# Refining a nanobody against a DNA-binding ferritin-like protein, swap by swap

The target is a DNA-binding ferritin-like protein of the Dps family, from Micromonosporaceae.

Target sequence: MGIQDIVEGKKQWRAHVARVKALPPDYQIVYKEMQKYLFKVGPIDLADGRLLPEIVDFFEEGVASGKGVLELIGKDVAAFCDDLIKDTRTYADVYQESISANPGTAEK

Starting nanobody, numbered sequentially along the chain: EVQLVESGGGVVQPGGSLRLSCVASRISLRLREIAWYRQTPGNQRDWLATIRGIGTKDYADSVKGRFTVSRDNAKNTVYLQMNSLRPEDTALYYCRDKRLDYWGQGTLVTVSS

The predicted pose of the binder on its target:
Amino acid sequence: MGIQDIVEGKKQWRAHVARVKALPPDYQIVYKEMQKYLFKVGPIDLADGRLLPEIVDFFEEGVASGKGVLELIGKDVAAFCDDLIKDTRTYADVYQESISANPGTAEK
Amino acid sequence: EVQLVESGGGVVQPGGSLRLSCVASRISLRLREIAWYRQTPGNQRDWLATIRGIGTKDYADSVKGRFTVSRDNAKNTVYLQMNSLRPEDTALYYCRDKRLDYWGQGTLVTVSS
């Protein structure tokens, strides 16, 4: 990873944060809840860097359509997140598969 | 703006197959609840199939086992694979983003000998 890649990554993250801060307060609260939940679960889709920006894309369209955040995603934020990642693998799943392939190396 | 565009309709003989595509401009379909509907001349819009989240799928009983909905995130495309087509499947087929209520303009499927 070169210096230009590091600078570009910081610019992209700052732009993403600015997009979130521009959302209405109800959307910002739910976004932060979703972000916290997704980082805790650890779906491997986070690694491609597209999941969080795509959520903001969806929220921005909900705002443009005149919808409140719960009208857009439903009242159960965790259920919405679970549905998004239902059939994807998580970092815990990848680790467990590694342990199953090498039983004598399990961490305690 | 945002548009959903259906394609892949056409004329096919009974027992044949078609694959319909739903492509979106300016939005990612990855997170969307996308559904397929069809409309016959009698102004009925019947729900057929829904794909949501990363791949949860539901089907109407009338098409279960014959139609398959899928999504290719790299191509930003949702598909409806229609097999064992019958004359009663003749209709205008639409895709819809259910949460934002975006509709395509439709693609015509005609099943006739």

All structures and binding effects described here were computed from modelled interfaces; none was measured in an experiment.

## R32N

R32 sits in CDR1 of the binder. The swap replaced its long, positively charged side chain with a shorter, neutral, polar one. The starting model gave no dependable placement against the target, so the old residue's contacts could not be read.

Predicted affinity was essentially unchanged, and the starting design was kept. The mutant's placement was just as uncertain, so the contacts offer no explanation.

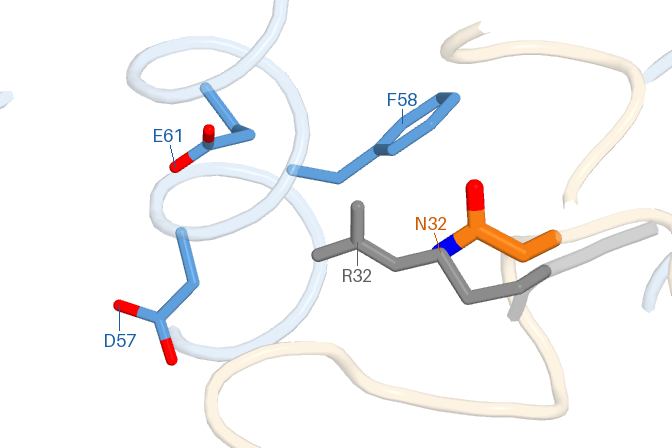
R32N in CDR1, with the old side chain in gray, the new one in orange and target residues D57, F58 and E61 in blue. In every panel, a dashed line is a polar contact in that particular model; the discussion ignores those that don't recur across predictions.

## R30L/R32I/T56Y

This mutant exchanged two CDR1 arginines for greasy residues and a small CDR2 threonine for a large aromatic tyrosine. Again, the model could not say reliably what the old residues touched.

The combination was predicted to impair binding, so it was dropped. No trustworthy contacts emerged. Losing positive charge near a target surface that carries several acids may have contributed, but R32N alone had cost nothing, and the three swaps cannot be separated.

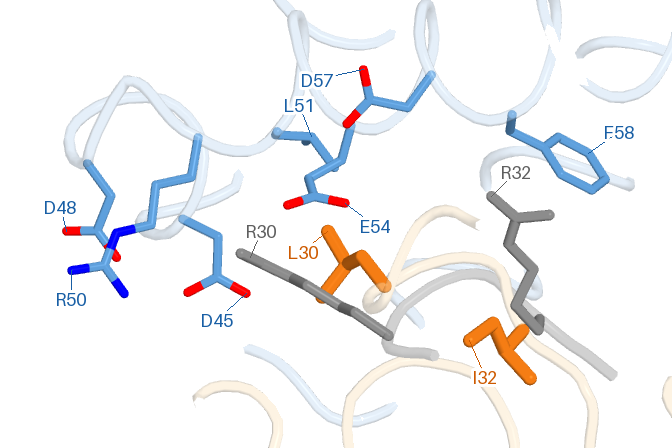
R30L and R32I in CDR1, shown with target residues including D45, D48, E54 and D57.

## L100I

L100 lies in CDR3. Isoleucine keeps the size and greasy character of leucine but branches differently. The old residue's contacts were still unresolved.

Binding was predicted to be about as strong as before, and the starting design stayed in place. The similarity of the two side chains may be why, though neither had a dependable pose to confirm it.

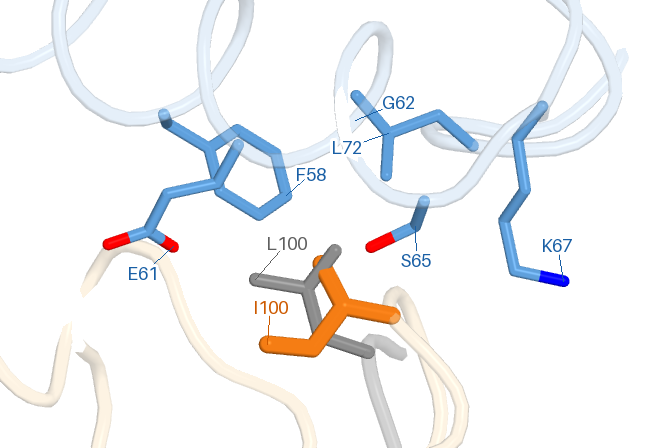
L100I in CDR3, shown with target residues F58, E61, G62, S65, K67 and L72.

## Y102R

Y102, near the end of CDR3, is large, aromatic and neutral. Arginine is long and positively charged. What the tyrosine had been touching was unclear.

Predicted affinity was higher, and Y102R was carried forward. The model now placed R102 in a salt bridge with the target's E61. Opposite charges attract, which probably explains at least part of the gain.

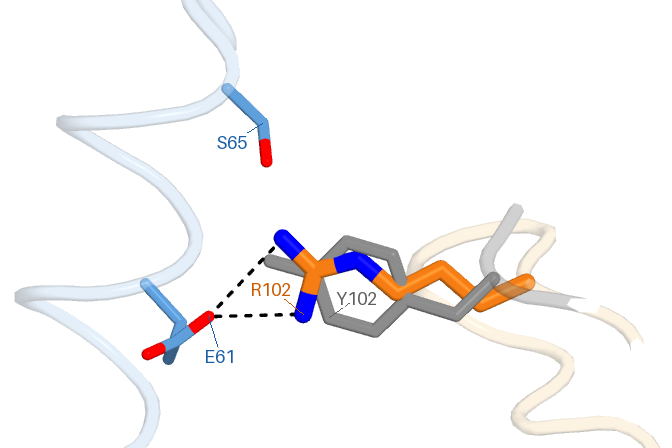
Y102R in CDR3, shown with target residues E61 and S65.

## L31Y/G53Y/R102Y

Three tyrosines went in together. In the best design so far, L31 of CDR1 lay against the target's E54 and I55, G53 of CDR2 made only slight contact with D83 and L84, and R102 held its salt bridge with E61.

Predicted affinity was much lower, and the mutant was rejected. Its placement was no longer dependable. R102Y removed the charge that had paired with E61, a likely part of the loss, but the share due to the other two tyrosines is unknown.

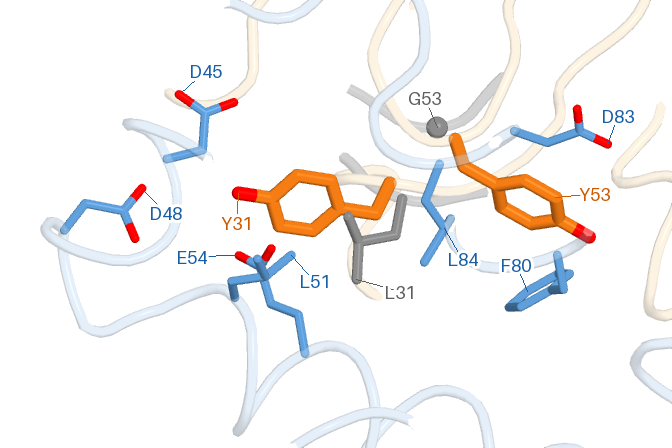
L31Y and G53Y laid onto the earlier design's pose, near target residues including E54, D83 and L84.

## L100A

With a clearer pose to read, L100 could be seen nestling against the target's F58, E61 and L72. Alanine keeps only a stub of that greasy side chain.

The swap was predicted to impair binding, and L100 was retained. The mutant had no reliable pose. As this was a single change, the loss can be assigned to position 100, and the likeliest reason is that alanine is too small to cover the greasy surface leucine had covered.

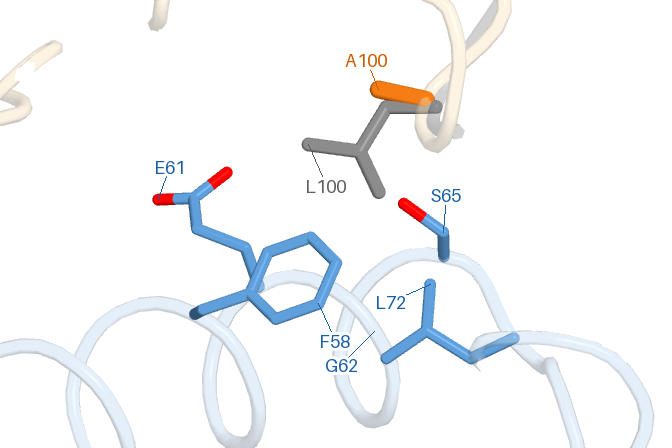
L100A laid onto the earlier design's pose, near target residues F58, E61, G62, S65 and L72.

## I54G

I54, in CDR2, grazed the target's L84, I85 and T88. Glycine takes away the side chain altogether.

This mutant was predicted to bind better and became the best design so far. The backbone of G54 now formed a hydrogen bond with the backbone of the target's D83. Without a bulky side chain in the way, the two chains may have been able to come closer.

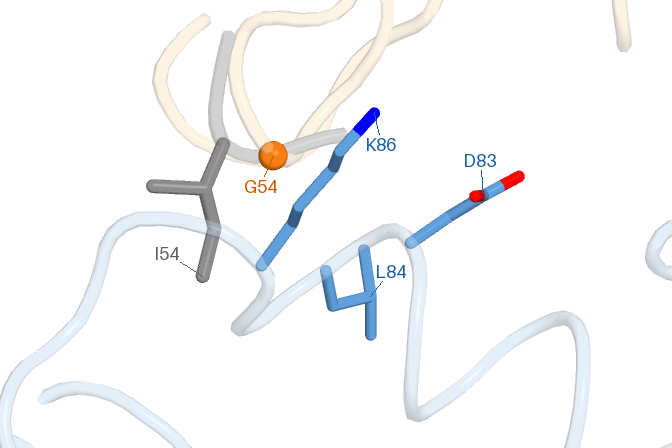
I54G in CDR2, with the old binder laid onto the new pose, near target residues D83, L84 and K86.

## L31F/G53T

L31 was now lying against the target's L51, E54, I55 and L84, while G53 still touched D83 and L84 only lightly. Phenylalanine offered a larger, aromatic greasy surface at 31; threonine gave position 53 a small side chain with a polar group.

Predicted affinity rose, and both swaps were carried forward. F31 contacted E54, I55, F58 and L84, and T53 settled against D83. Elsewhere, the binder's R26 gained a salt bridge with E61, V2 came to rest on E61 and I27 on D57, while R30 lost its salt bridge with E54 and R32 its contacts with F58 and E61. Extra greasy contact from F31 is a reasonable partial explanation, but the pair was never split.

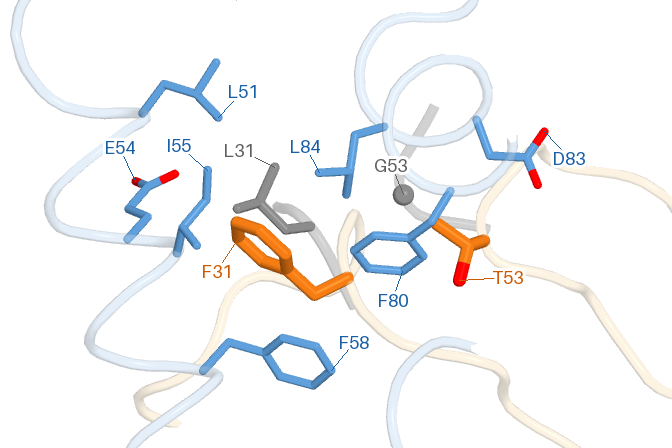
L31F and G53T, shown with target residues including E54, I55, F58, D83 and L84.

## F31Y/R102F

F31 held its place against E54, I55, F58 and L84, and R102 now hydrogen-bonded to the target's S65. The mutant added a polar hydroxyl to the ring at 31 and put a greasy ring at 102.

Binding was predicted to be far weaker, so neither swap was kept. Y31 gained a hydrogen bond to D45 but no longer touched I55 or F58, and F102 only skimmed E61 and S65. R26 also lost its salt bridge with E61, and the binder's R30 paired with D48 yet sat close to the like-charged R50 of the target. Phenylalanine at 102 cannot offer the polar contacts arginine made, a probable contributor.

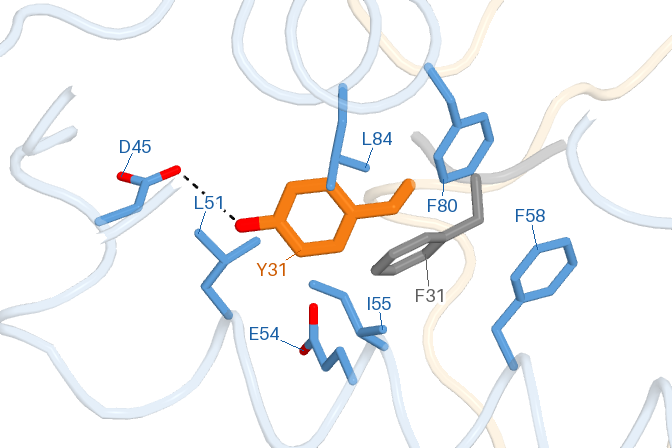
F31Y in CDR1, shown with target residues including D45, I55, F58 and L84.

## L100A, repeated on the newer design

The same swap was tried against a changed background, in which L100 rested on the target's F58 and E61.

This time the predicted loss was large, and leucine stayed. A100 kept no lasting contact with the target, and the whole binder shifted. T53 moved onto F58, the backbone of G55 hydrogen-bonded to D83 and the binder's R71 formed a salt bridge with D83, but the contacts of V2 and R26 with E61 and of I27 with D57 disappeared. Leucine's greasy bulk seems to help hold the binder in position.

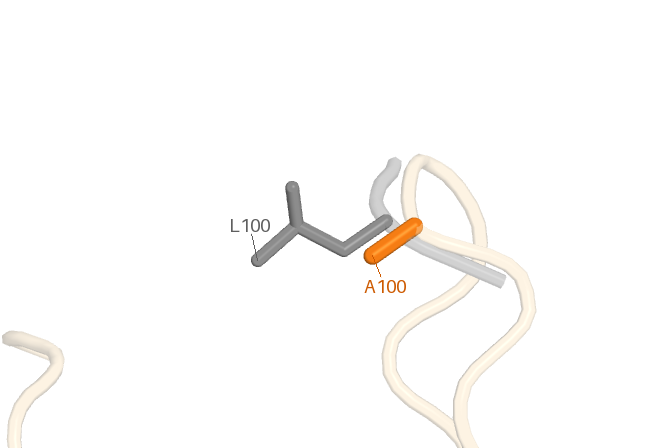
L100A in CDR3, with the old binder laid onto the new pose; no target residue is close enough to be drawn.

## R26N/S28Y/D101Y

R26 of CDR1 formed a salt bridge with the target's E61, S28 lightly touched E54, and D101 of CDR3 lightly touched K67. The mutant replaced both charged residues with neutral ones and the small serine with a bulky ring.

It was predicted to bind far less well and was set aside. No dependable pose remained. Losing the charge that faced E61 is a plausible cause, though the three effects are entangled.

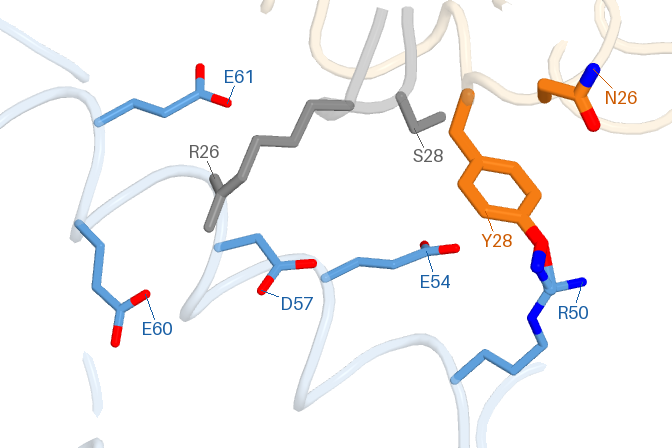
R26N and S28Y in CDR1, shown with target residues R50, E54, D57, E60 and E61.

## L29I/E33V/R102Q

L29 and E33, both in CDR1, had no lasting contact with the target, while R102 hydrogen-bonded to S65. The swaps exchanged one greasy residue for another, an acid for a greasy valine, and a charged arginine for a neutral, polar glutamine.

Predicted affinity improved, and all three changes were carried forward. Q102 hydrogen-bonded to E61, as did the binder's Q3; T53 added contact with L84, while V2 let go of E61. Glutamine's polar side chain suits a hydrogen bond with an acid, but the separate effects of I29 and V33, which still touched nothing lasting, remain unknown.

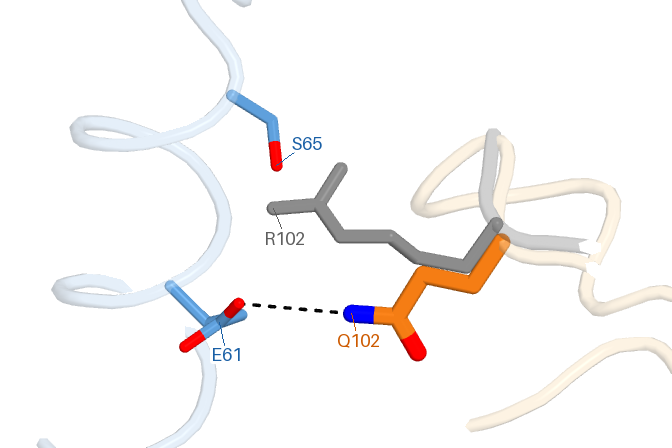
R102Q in CDR3, shown with target residues E61 and S65.

## R26N/G54Y

In this background R26 only grazed E61, and G54 lightly touched D83 and K86. The mutant removed the positive charge at 26 and placed a large aromatic side chain at 54.

Predicted affinity dropped sharply, and the mutant was discarded. The model lost a reliable placement. Bulk at 54 may have been hard to fit so near the target, but R26N could also have contributed.

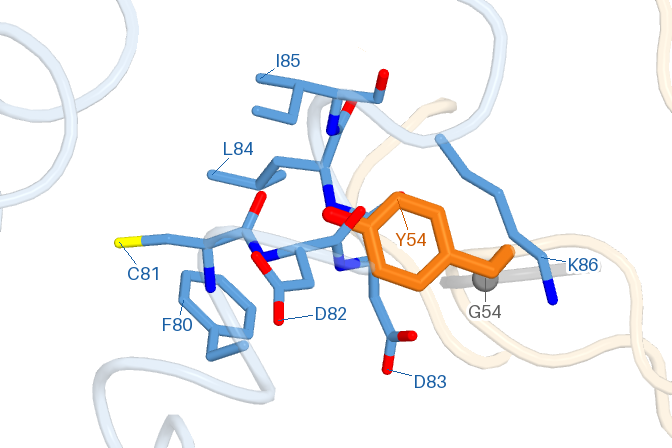
G54Y laid onto the earlier design's pose, near target residues including D83, L84 and K86.

## G54N/D101Q

G54 again made its light contacts with D83 and K86, while D101 now formed a full salt bridge with the target's K67. Asparagine added a modest polar side chain at 54, and glutamine removed the negative charge at 101.

The pair was predicted to impair binding severely, and both original residues stayed. No trustworthy contacts were left. Neutral glutamine cannot form a salt bridge with K67, a likely part of the loss; the cost of N54 by itself is unclear.

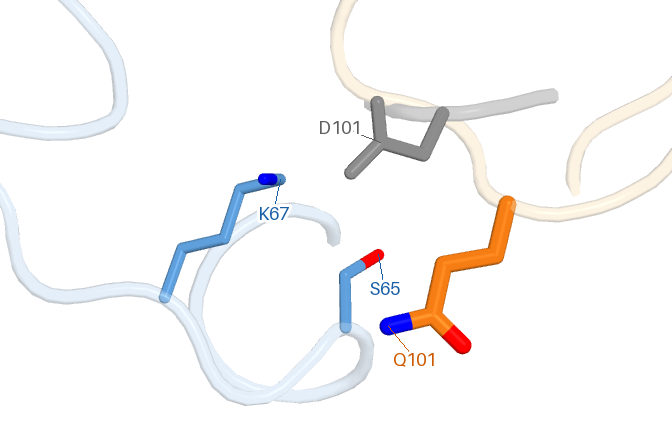
D101Q laid onto the earlier design's pose, near target residues S65 and K67.

## F31I/D101L

F31 lay against E54, I55, F58 and L84, and D101 was paired with K67. Isoleucine kept the greasy character at 31 but not the ring; leucine replaced the acid at 101 with a greasy side chain.

Much weaker binding was predicted, and the best design so far stood. The mutant's pose was unreliable. Loss of the negative charge opposite K67 probably mattered, while the loss of the ring may have added to it.

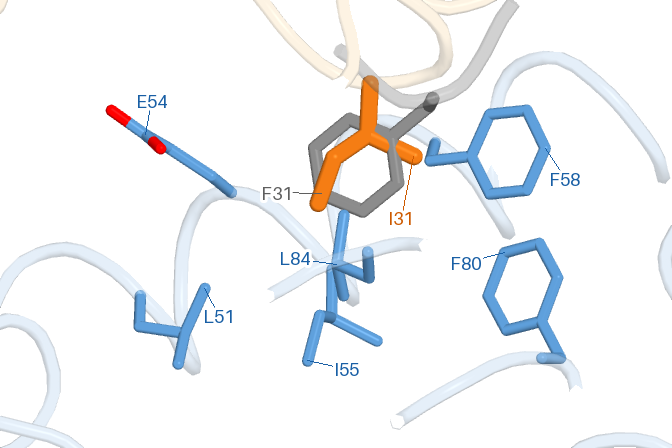
F31I in CDR1, shown with target residues L51, E54, I55, F58, F80 and L84.

## F31Y/R99M/L100G

Besides F31 in its usual place, this mutant altered two CDR3 neighbors. R99 lay against the target's F58 and F80, with its side chain hydrogen-bonded to the backbone of L72; L100 covered F58, E61 and L72. Methionine is uncharged, and glycine has no side chain.

Predicted affinity was far lower, and nothing was carried forward. A dependable pose was missing once more. Glycine could not supply leucine's greasy contact, which fits both alanine results, but the mutant does not show how much R99M or F31Y cost.

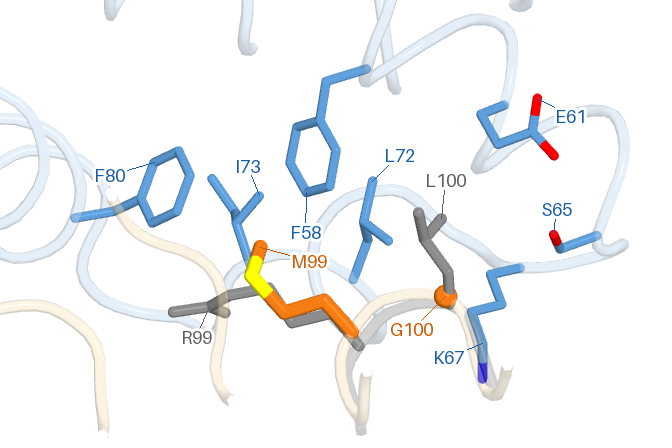
R99M and L100G laid onto the earlier design's pose, near target residues including F58, E61, L72 and F80.

## R30N/L100S/D101Y

R30 formed a salt bridge with the target's D45, and its side chain hydrogen-bonded to the backbone of L84. L100 and D101 kept their contacts with F58, E61 and L72 and with K67. The mutant made all three positions neutral and polar, with a small serine at 100 and a large tyrosine at 101.

It was predicted to bind far more weakly and was rejected. No reliable contacts survived. Two charge pairs and a greasy contact were put at risk together, so their individual costs cannot be told apart.

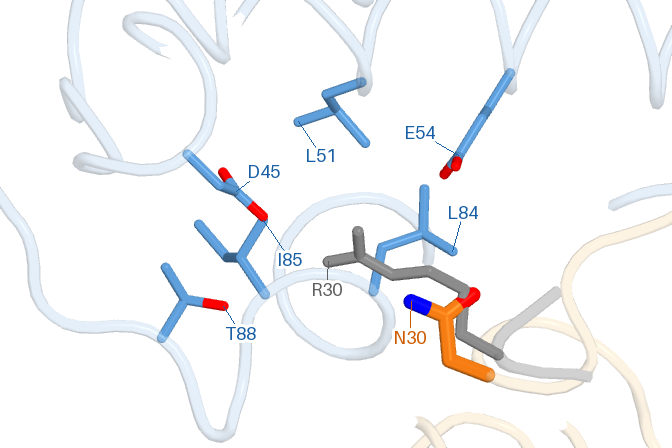
R30N laid onto the earlier design's pose, near target residues including D45, E54 and L84.

## The best design

The best design overall was the one reached with L29I/E33V/R102Q. It also carried I54G and L31F/G53T, and its predicted affinity was far higher than that of the starting nanobody. Unlike the start, it had a confidently modelled interface.

Final nanobody: EVQLVESGGGVVQPGGSLRLSCVASRISIRFRVIAWYRQTPGNQRDWLATIRTGGTKDYADSVKGRFTVSRDNAKNTVYLQMNSLRPEDTALYYCRDKRLDQWGQGTLVTVSS

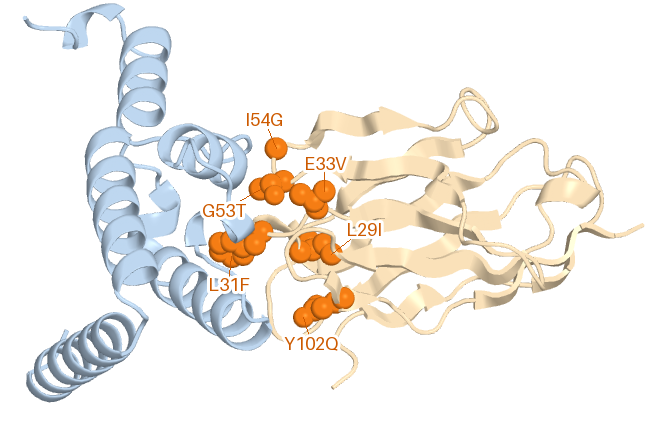
The whole final complex, with the target in pale blue, the binder in pale orange and the side chains that differ from the start as orange spheres.

## What this target wants from a binder

The predictions favor a greasy core ringed by polar and charged contacts. At the core, L100 covers the target's F58 and L72. Alanine failed there twice on its own, so a sizable greasy side chain is the best-supported requirement. F31 reaches I55, F58 and L84; phenylalanine is favored, while tyrosine and isoleucine appeared only in losing combinations. I27 and R99 also lie against this surface.

Around the core, charge should oppose charge. D101 pairs with K67, and every mutant that lost this acid fared far worse, though always alongside other swaps. R30 pairs with D45 and is worth keeping for the same reason, with the same doubt. Position 102 faces E61, where a polar side chain able to bond with an acid is favored: arginine helped on its own, and glutamine did well in company. Q3 supports the same spot.

Near D83, the predictions favor little bulk: glycine at 54 helped on its own, and threonine at 53 was part of an improvement. Large side chains at either position, shrinkage at 100 and loss of the charges at 30 and 101 are the changes to avoid first.